The starting design is a nanobody modelled against a HEAT repeat domain-containing protein from Chryseobacterium. It sits on a mostly helical surface, with CDR3 lying across the helices and CDR1 and CDR2 settling alongside.

Target sequence: MEYKNYNYKNKSEVIKMLENNQNVIEVIIGAINGIDDQKWLEEICIEYILDEDFGIARTAIYGIGDIARIYNNLMNKKIIQDRFNQVKNEKLKFVIQEVNEDLDIFLK

Starting nanobody: EVQLVESGGGLVQPGGSLTLSCAASGFTFSDYYMAWYRQAPGKKRELVAGVNLRGTPIYMDSVKGRFTISRDNAKNSVYLQMNSLRAEDTAVYYCAAIGSPLRIGPPYYWGQGTLVTVSS

Computed backbone of the complex, before any changes:
């Protein structure tokens, strides 16, 4: 199993890679690791919660949990929960349940 | 080998103070949200306080103003300063490290606990 340790510090580089559909999973993870802008990071993850690619959607959903862990807050909680409620894939519903349990810890 | 080792527990009278320490090893401490949980006899384990990767704390309502959580990433340690202790604070206190599925390492590590008894 490969460990995920990507780190991107430049928003413009991240946006370019996402617009070109380049390594989307790695770019989402690397942005969360490297960029200190909670609202912007949430918006990135929100865009991909309903992606047709299971790996991308899972990464975005886990990314929400990771942002909450980093900041003790979510700025877009209602939008995020609305997106979570639209997910139909049963394996992703388990991911959402796991993340929601973590949010009960971090969003006090 | 991952270890979280709590210390500083003991017997104290109501109104007293204790400082709990948790020393971490075997993982990248600065990547983990750190928390103190407690479990009183016959009760479920409950979150007491947490501190994020940047040192911002949260507290359960029952301990706000009395307890202070802090972390020292250089020493791989997290602390819980407990003041104005009450009988209801009697519990085994556990250190926890909370990670993420997107990151290296398991999402959760737990210490073995340290007993705090508040009694006259």
């Amino acid at each position: 199993m490969e460990y995920k340790n990507y780190n991107y510090k430049n928003k413009s580089e991240v946006i370019k890679m996402l617009e070109n559909n380049q390594n989307v999973i790695e770019v989402i993870i690397g942005a969360i690791n490297g960029i200190d802008d909670q609202k912007w990071l949430e918006e990135i993850c929100i865009e991909y919660i309903l992606d047709e690619d299971f790996g991308i959607a899972r990464t975005a959903i886990y990314g929400i949990g990771d942002i909450a862990r980093i900041y003790n807050n979510l700025m877009n909680k209602k939008i995020i929960q609305d997106r979570f409620n639209q997910v139909k894939n049963e394996k992703l519903k388990f991911v959402i349940q796991e993340v929601n349990e973590d949010l009960d810890i971090f969003l006090k | 080998e991952v270890q979280l080792v709590e210390s500083g527990g003991g017997l104290v009278q109501p109104g007293g103070s204790l400082t709990l320490s948790c020393a971490a090893s075997g993982f990248t401490f600065s990547d983990y949200y750190m928390a103190w949980y407690r479990q009183a006899p016959g009760k479920k384990r409950e979150l007491v306080a947490g501190v994020n990767l940047r040192g911002t704390p949260i507290y359960m309502d029952s301990v706000k103003g009395r307890f202070t959580i802090s972390r020292d990433n250089a020493k791989n340690s997290v602390y819980l300063q407990m003041n104005s202790l009450r009988a209801e604070d009697t519990a085994v206190y556990y250190c926890a490290a909370i990670g993420s599925p997107l990151r290296i390492g398991p999402p959760y590590y737990w210490g073995q606990g340290t007993l705090v008894t508040v009694s006259s």

Residues are numbered sequentially along each chain, not by an antibody scheme. In CDR3, P101 and L102 rest against target Y62, and R103 forms a salt bridge with target D66. Y33 of CDR1 lies against target R69 and F106, while CDR2 reaches target D36 and the stretch from I70 to N72.

Every structure and binding outcome here is a computer prediction, with nothing measured in the lab. Each step mutates the running best, which at first is the starting design.

## Step 1: G99→Y

G99 in CDR3 hydrogen bonds through its backbone to target R69. Putting tyrosine here is predicted to diminish binding sharply, and the nanobody no longer has a reliable pose. Glycine fits tight spaces and unusual backbone angles, so the loop probably cannot accommodate a large ring at this point.

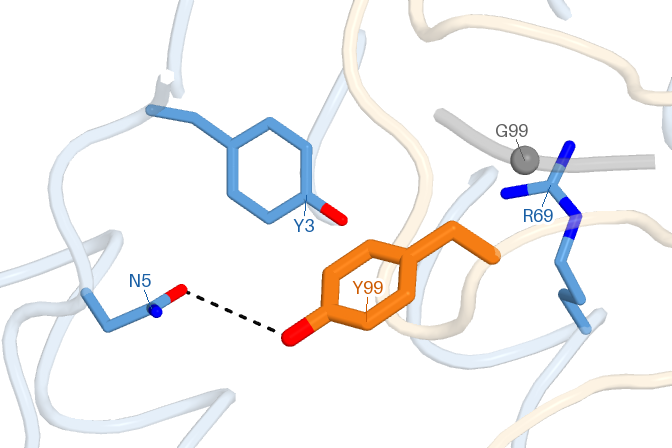
G99→Y near target Y3, N5 and R69, with the old side chain in gray, the new one in orange and target residues in blue. Throughout, dashed lines are the polar contacts of just the one model drawn; the text counts only contacts that most of the models share.

## Step 2: P101→S and G105→Y

Both mutations are in CDR3, where P101 leans on target Y62 and G105 makes no lasting contact. Predicted binding is essentially unchanged, and neither is kept. S101 still meets Y62, Y105 finds no steady partner, and binder S100 trades packing against target D66 for a hydrogen bond. The proline ring seems dispensable.

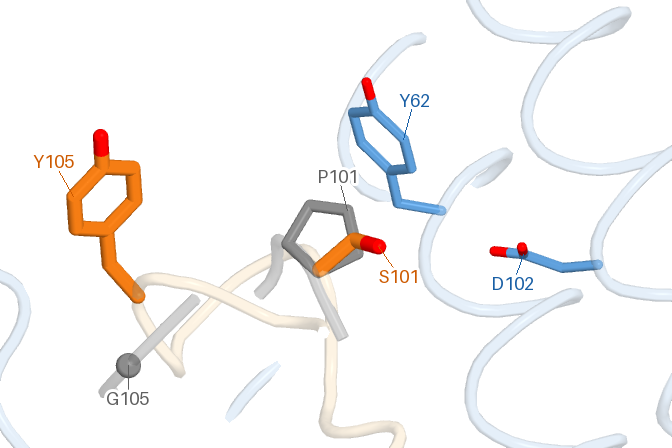
P101→S and G105→Y, with target Y62 and D102.

## Step 3: Y33→V and L102→I

Y33 in CDR1 covers target R69 and F106, while L102 in CDR3 nestles among target I29, T59 and Y62. With both replaced, predicted affinity falls steeply, and no dependable pose emerges. Valine lacks tyrosine's broad face, and isoleucine branches closer to the backbone than leucine does. Either could spoil the fit.

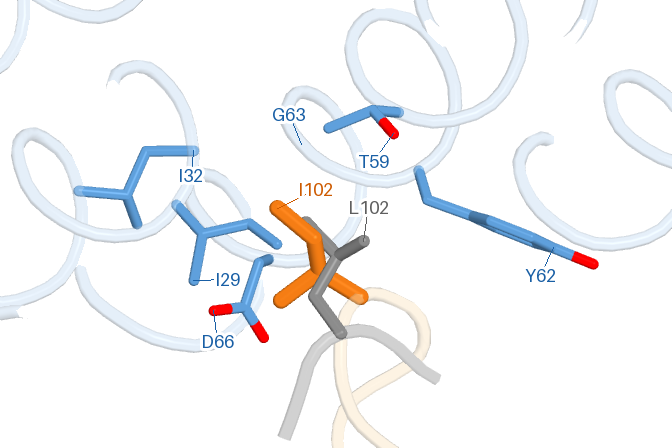
L102→I among target I29, I32, T59, Y62, G63 and D66.

## Step 4: R54→K and I104→P

R54 in CDR2 forms a salt bridge with target D36 and lies against Y71. I104 in CDR3 touches target K4. The pair is computed to be favorable and becomes the running best.

K54 preserves arginine's contacts, P104 only grazes target N5, and binder L53 now reaches target R69. Proline may help by stiffening CDR3, though its effect cannot be separated from the lysine's.

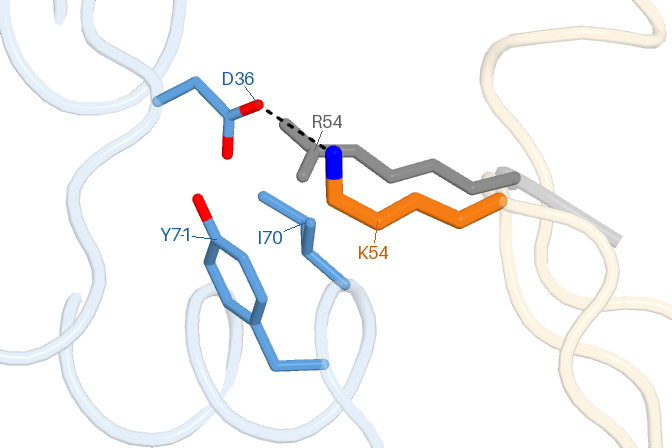
R54→K beside target D36, I70 and Y71.

## Step 5: D31→Q and I58→G

D31 in CDR1 makes a backbone hydrogen bond to target R69, and I58 in CDR2 rests on target K108. Predicted binding is greatly reduced, leaving the nanobody's placement uncertain. Glutamine could in principle make the same backbone bond, so suspicion leans toward glycine, which removes a side chain and may loosen CDR2. The pairing leaves this open.

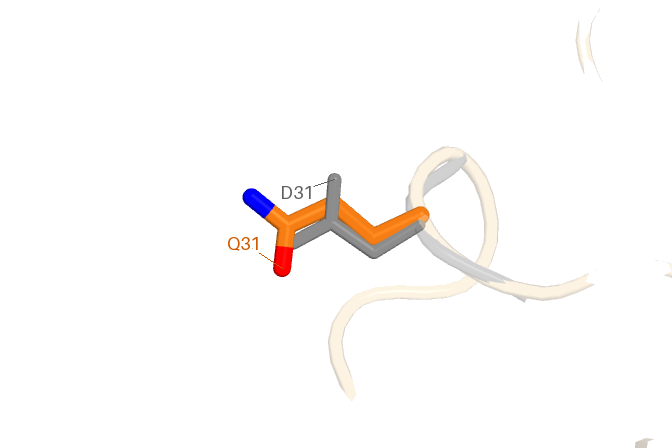
D31→Q, with the variant laid onto the earlier design's pose and no target residue close enough to draw.

## Step 6: R103→L

R103 in CDR3 hydrogen bonds to target N33 and pairs with D66, although it also sits near the like charge of target R69. Leucine is predicted to be very harmful, and the complex has no convincing arrangement. In this version of the loop, arginine's polar contacts apparently outweigh any repulsion, and leucine cannot replace them.

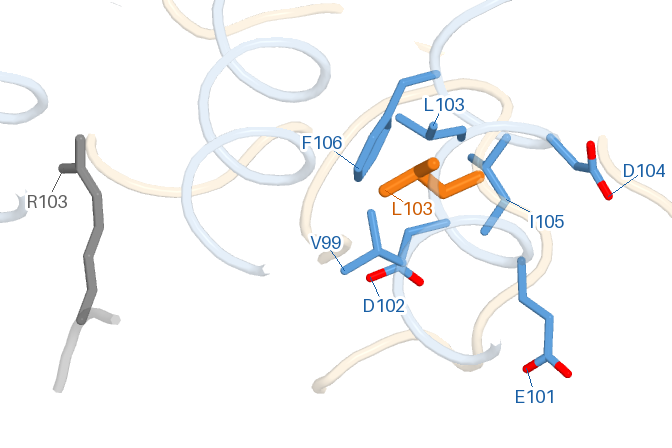
R103→L, with the variant laid onto the earlier design's pose and target V99 and E101 through F106 drawn.

## Step 7: D31→N and Y108→R

D31 holds target R69 through its backbone, and Y108 in CDR3 hydrogen bonds to target D102. Together, the mutations are computed to be strongly unfavorable.

The nanobody adopts a different pose. N31 contacts target R69, N72 and F106, while R108 meets target I32, N33 and I70 instead of pairing with D102. Both mutations make the binder more positive, which may contribute to the shift, but the new contacts do not themselves explain the loss.

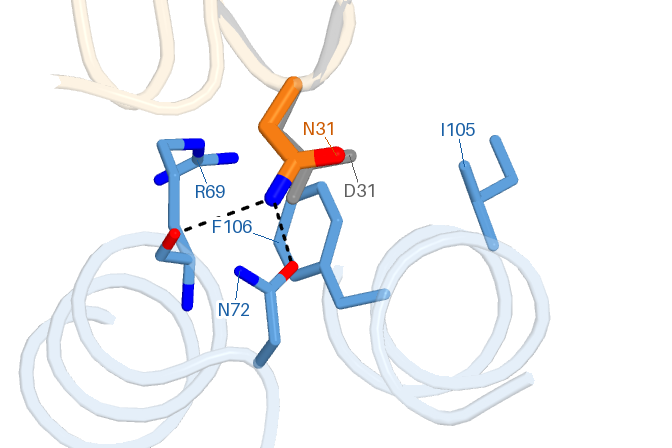
D31→N near target R69, N72, I105 and F106, with the old binder laid onto the new pose.

## Step 8: S100→L and P104→I

In CDR3, S100 sits against target D66 and P104 brushes target N5. Predicted affinity falls a long way, with no trustworthy pose to inspect. Isoleucine at 104 was compatible with the starting pose, so leucine is the likelier problem: it would push a bulky, nonpolar group against an acid. Losing the proline may add to the cost.

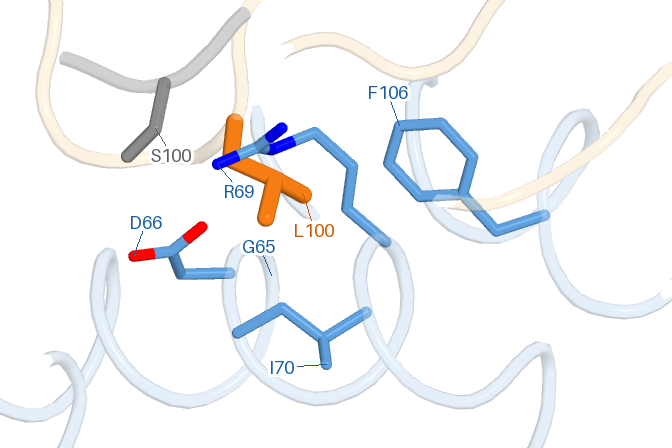
S100→L near target D66, R69, I70 and F106, with the variant laid onto the earlier design's pose.

## Step 9: Y32→V and I98→V

Y32 in CDR1 has only glancing contact with target R69, while I98 in CDR3 presses against target I105 and F106. The two valines are predicted to diminish binding severely, and the nanobody finds no clear position. Trimming I98 could weaken hydrophobic packing, and removing the Y32 ring could deprive the loops of internal support.

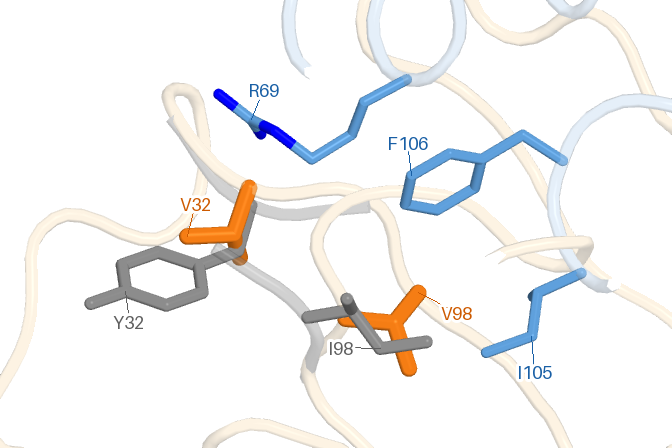
I98→V and Y32→V near target R69, I105 and F106, with the variant laid onto the earlier design's pose.

## Step 10: L53→I and P107→H

L53 in CDR2 touches target R69, and P107 in CDR3 has no steady partner. Predicted binding is improved, so both mutations join K54 and P104 in the running best.

I53 lies against target I70, H107 hydrogen bonds to target E98 and D102, and binder R103 now rests on target Y3. Giving those acids a hydrogen bond donor is a plausible source of the gain, although the new packing may share the credit.

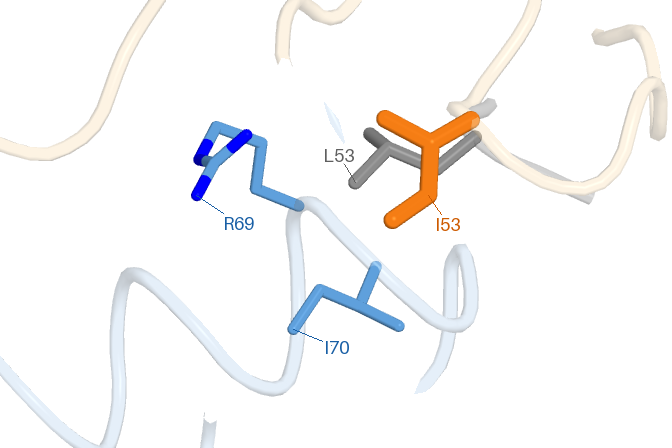
L53→I beside target R69 and I70.

## Step 11: K54→W and G99→E

K54 pairs with target D36 and leans on Y71, while G99 now only skims target R69. This combination is predicted to be harmful and is set aside.

W54 settles against target I70 without the salt bridge, and E99 hardly engages R69 despite its opposite charge. Binder I98 gains a backbone bond to R69 but loses target I105. The missing charge pair, a side chain at 99, or both could be responsible.

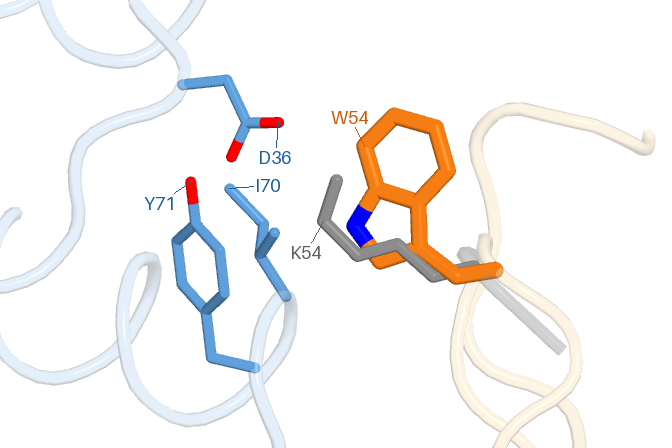
K54→W with target D36, I70 and Y71.

## Step 12: S100→R

In the running best, S100 hydrogen bonds to target D66. With arginine in its place, predicted affinity falls.

R100 forms a salt bridge with D66 and a hydrogen bond to target N33, but it also brings positive charge close to target R69. Repulsion or crowding may cancel the benefit. Together with the leucine in step 8, this suggests that the position suits a small polar residue.

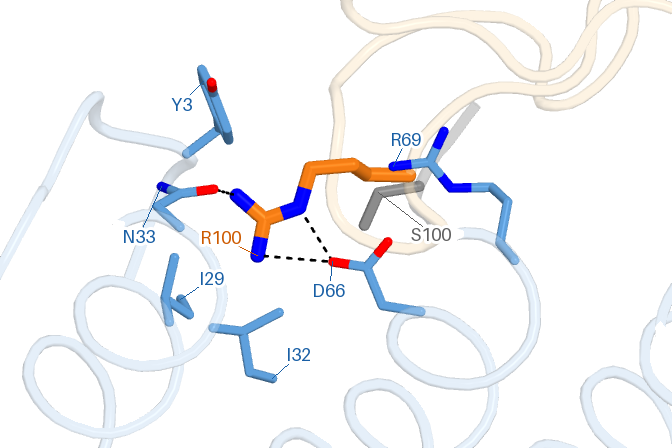
S100→R among target residues including I32, N33, D66 and R69.

## Step 13: L102→D and R103→L

L102 sits among target I29, T59 and Y62, and its neighbor R103 lies against target Y3. The double mutation is computed to be unfavorable.

The new aspartate keeps I29 and Y62 but loses T59, while L103 still touches Y3. Placing a charge in a largely nonpolar patch is probably costly. However, R103→L alone was predicted to be very harmful in an earlier background, so aspartate cannot take all the blame.

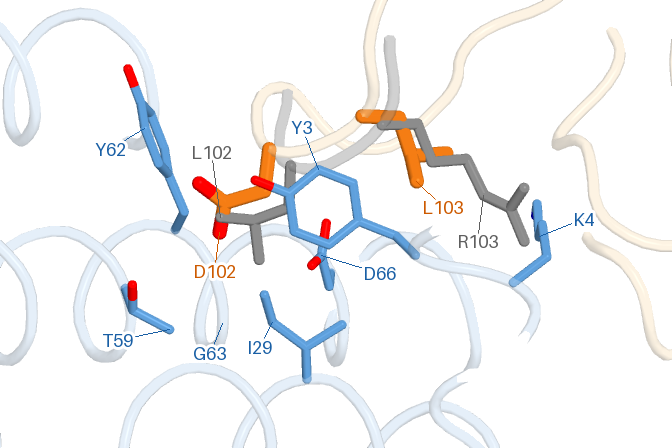
L102→D and R103→L, with target residues including Y3, I29, T59 and Y62.

## Step 14: P101→R

P101 in CDR3 still rests on target Y62. Arginine here is predicted to boost binding, and it is carried into the running best.

R101 keeps the Y62 contact and adds salt bridges to target E98 and D102. Elsewhere, binder N52 and I98 gain hydrogen bonds to target N72 and R69, respectively, while Y108 lets go of target D102 and I98 of target I105. Serine made little difference in step 2, so the benefit likely comes from a long, positive side chain reaching the acids.

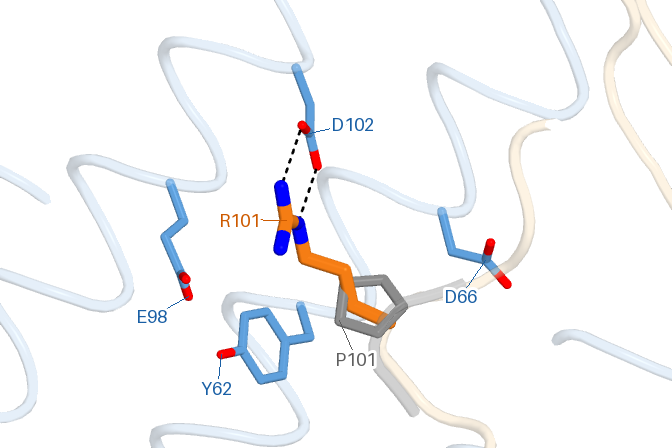
P101→R with target Y62, D66, E98 and D102.

## Step 15: D31→Y and I98→D

D31 and I98 both make backbone hydrogen bonds to target R69, and I98 also contacts target F106. Predicted binding is reduced.

Y31 has no lasting contact, and D98 stays against F106 but loses the bond to R69. Binder N52 and H107 also give up hydrogen bonds to target N72 and D102. Aspartate is probably a poor partner for the nonpolar ring of F106.

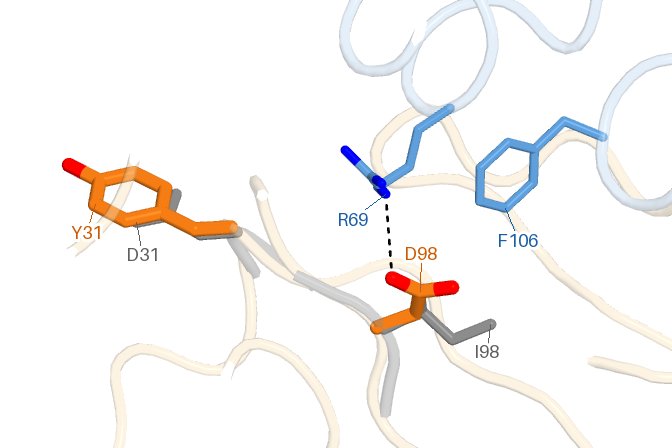
I98→D and D31→Y near target R69 and F106.

## Step 16: D31→E and I58→A

D31 has its backbone bond to target R69, while I58 by now only brushes target N72, I105, F106 and K108. The mutations are predicted to be harmless, but offer no clear gain and are not kept.

E31 retains the backbone bond, A58 grazes N72 and K108, and binder framework residue L47 meets target I105. A large side chain at 58 appears unnecessary in this background.

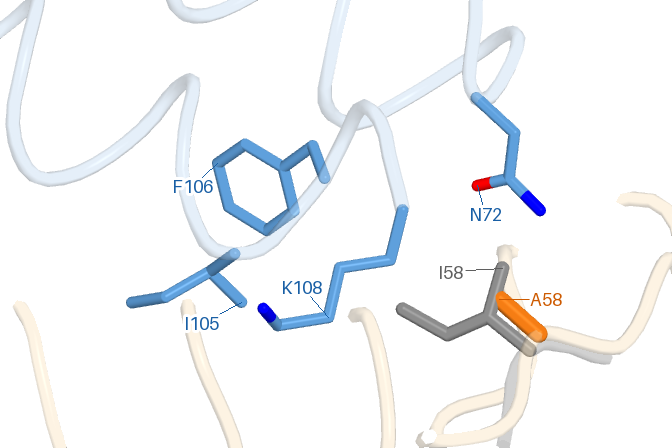
I58→A with target N72, I105, F106 and K108.

## Step 17: D31→Y

This time D31, bonded through its backbone to target R69, changes alone. Predicted binding is about unchanged, and the running best stays as it is. Y31 makes the same bond, which needs no particular side chain. That points to I98→D as the likely main cause of the loss in step 15.

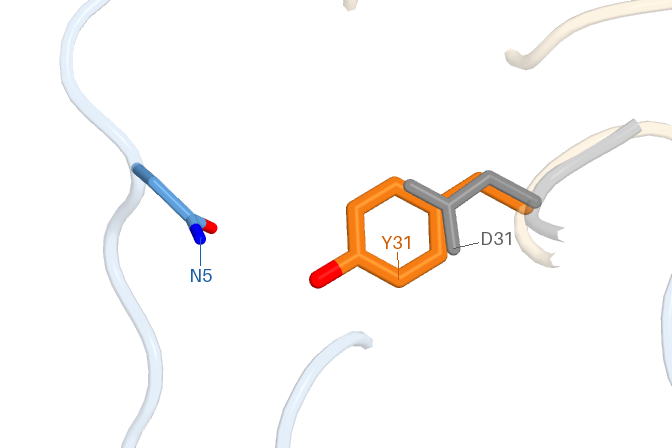
D31→Y with target N5.

## The resulting design

The best design overall is the one from step 14: EVQLVESGGGLVQPGGSLTLSCAASGFTFSDYYMAWYRQAPGKKRELVAGVNIKGTPIYMDSVKGRFTISRDNAKNSVYLQMNSLRAEDTAVYYCAAIGSRLRPGPHYYWGQGTLVTVSS

It carries L53→I, R54→K, P101→R, I104→P and P107→H. Its predicted binding is greatly improved over the start, and its interface is modelled with confidence.

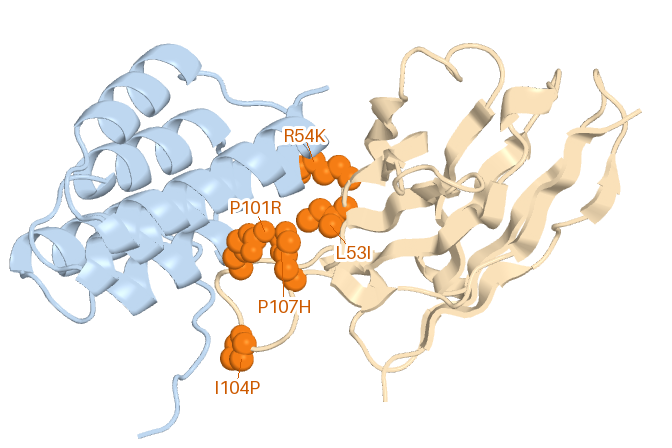
The whole final complex, with the target in pale blue, the binder in pale orange and the side chains that differ from the start as orange spheres.

## What this target wants

The predictions favor positive charge and hydrogen bond donors facing target E98 and D102. Binder R101 is the clearest case, since it was tested alone. H107 reaches the same patch, but like I53, K54 and P104, it arrived as half of a pair.

Around that patch, the favored design matches nonpolar surfaces with nonpolar or aromatic side chains: L102 against target I29, T59 and Y62, Y33 and I98 against target F106, and I53 against target I70. CDR2 adds a positive residue at 54 for target D36, with N52 and T56 hydrogen bonding to target N72.

Near target D66 and R69, the predictions favor staying small, with glycine at binder position 99 and serine at 100. They also favor keeping R103 over leucine. Positions 31 and 58 look more forgiving, although pairs containing Q31 with G58, or N31 with R108, fare badly. The changes to avoid appear to be bulk at 99 or 100, acids at binder positions 98 or 102, and trimming the large side chains that face target R69 and F106.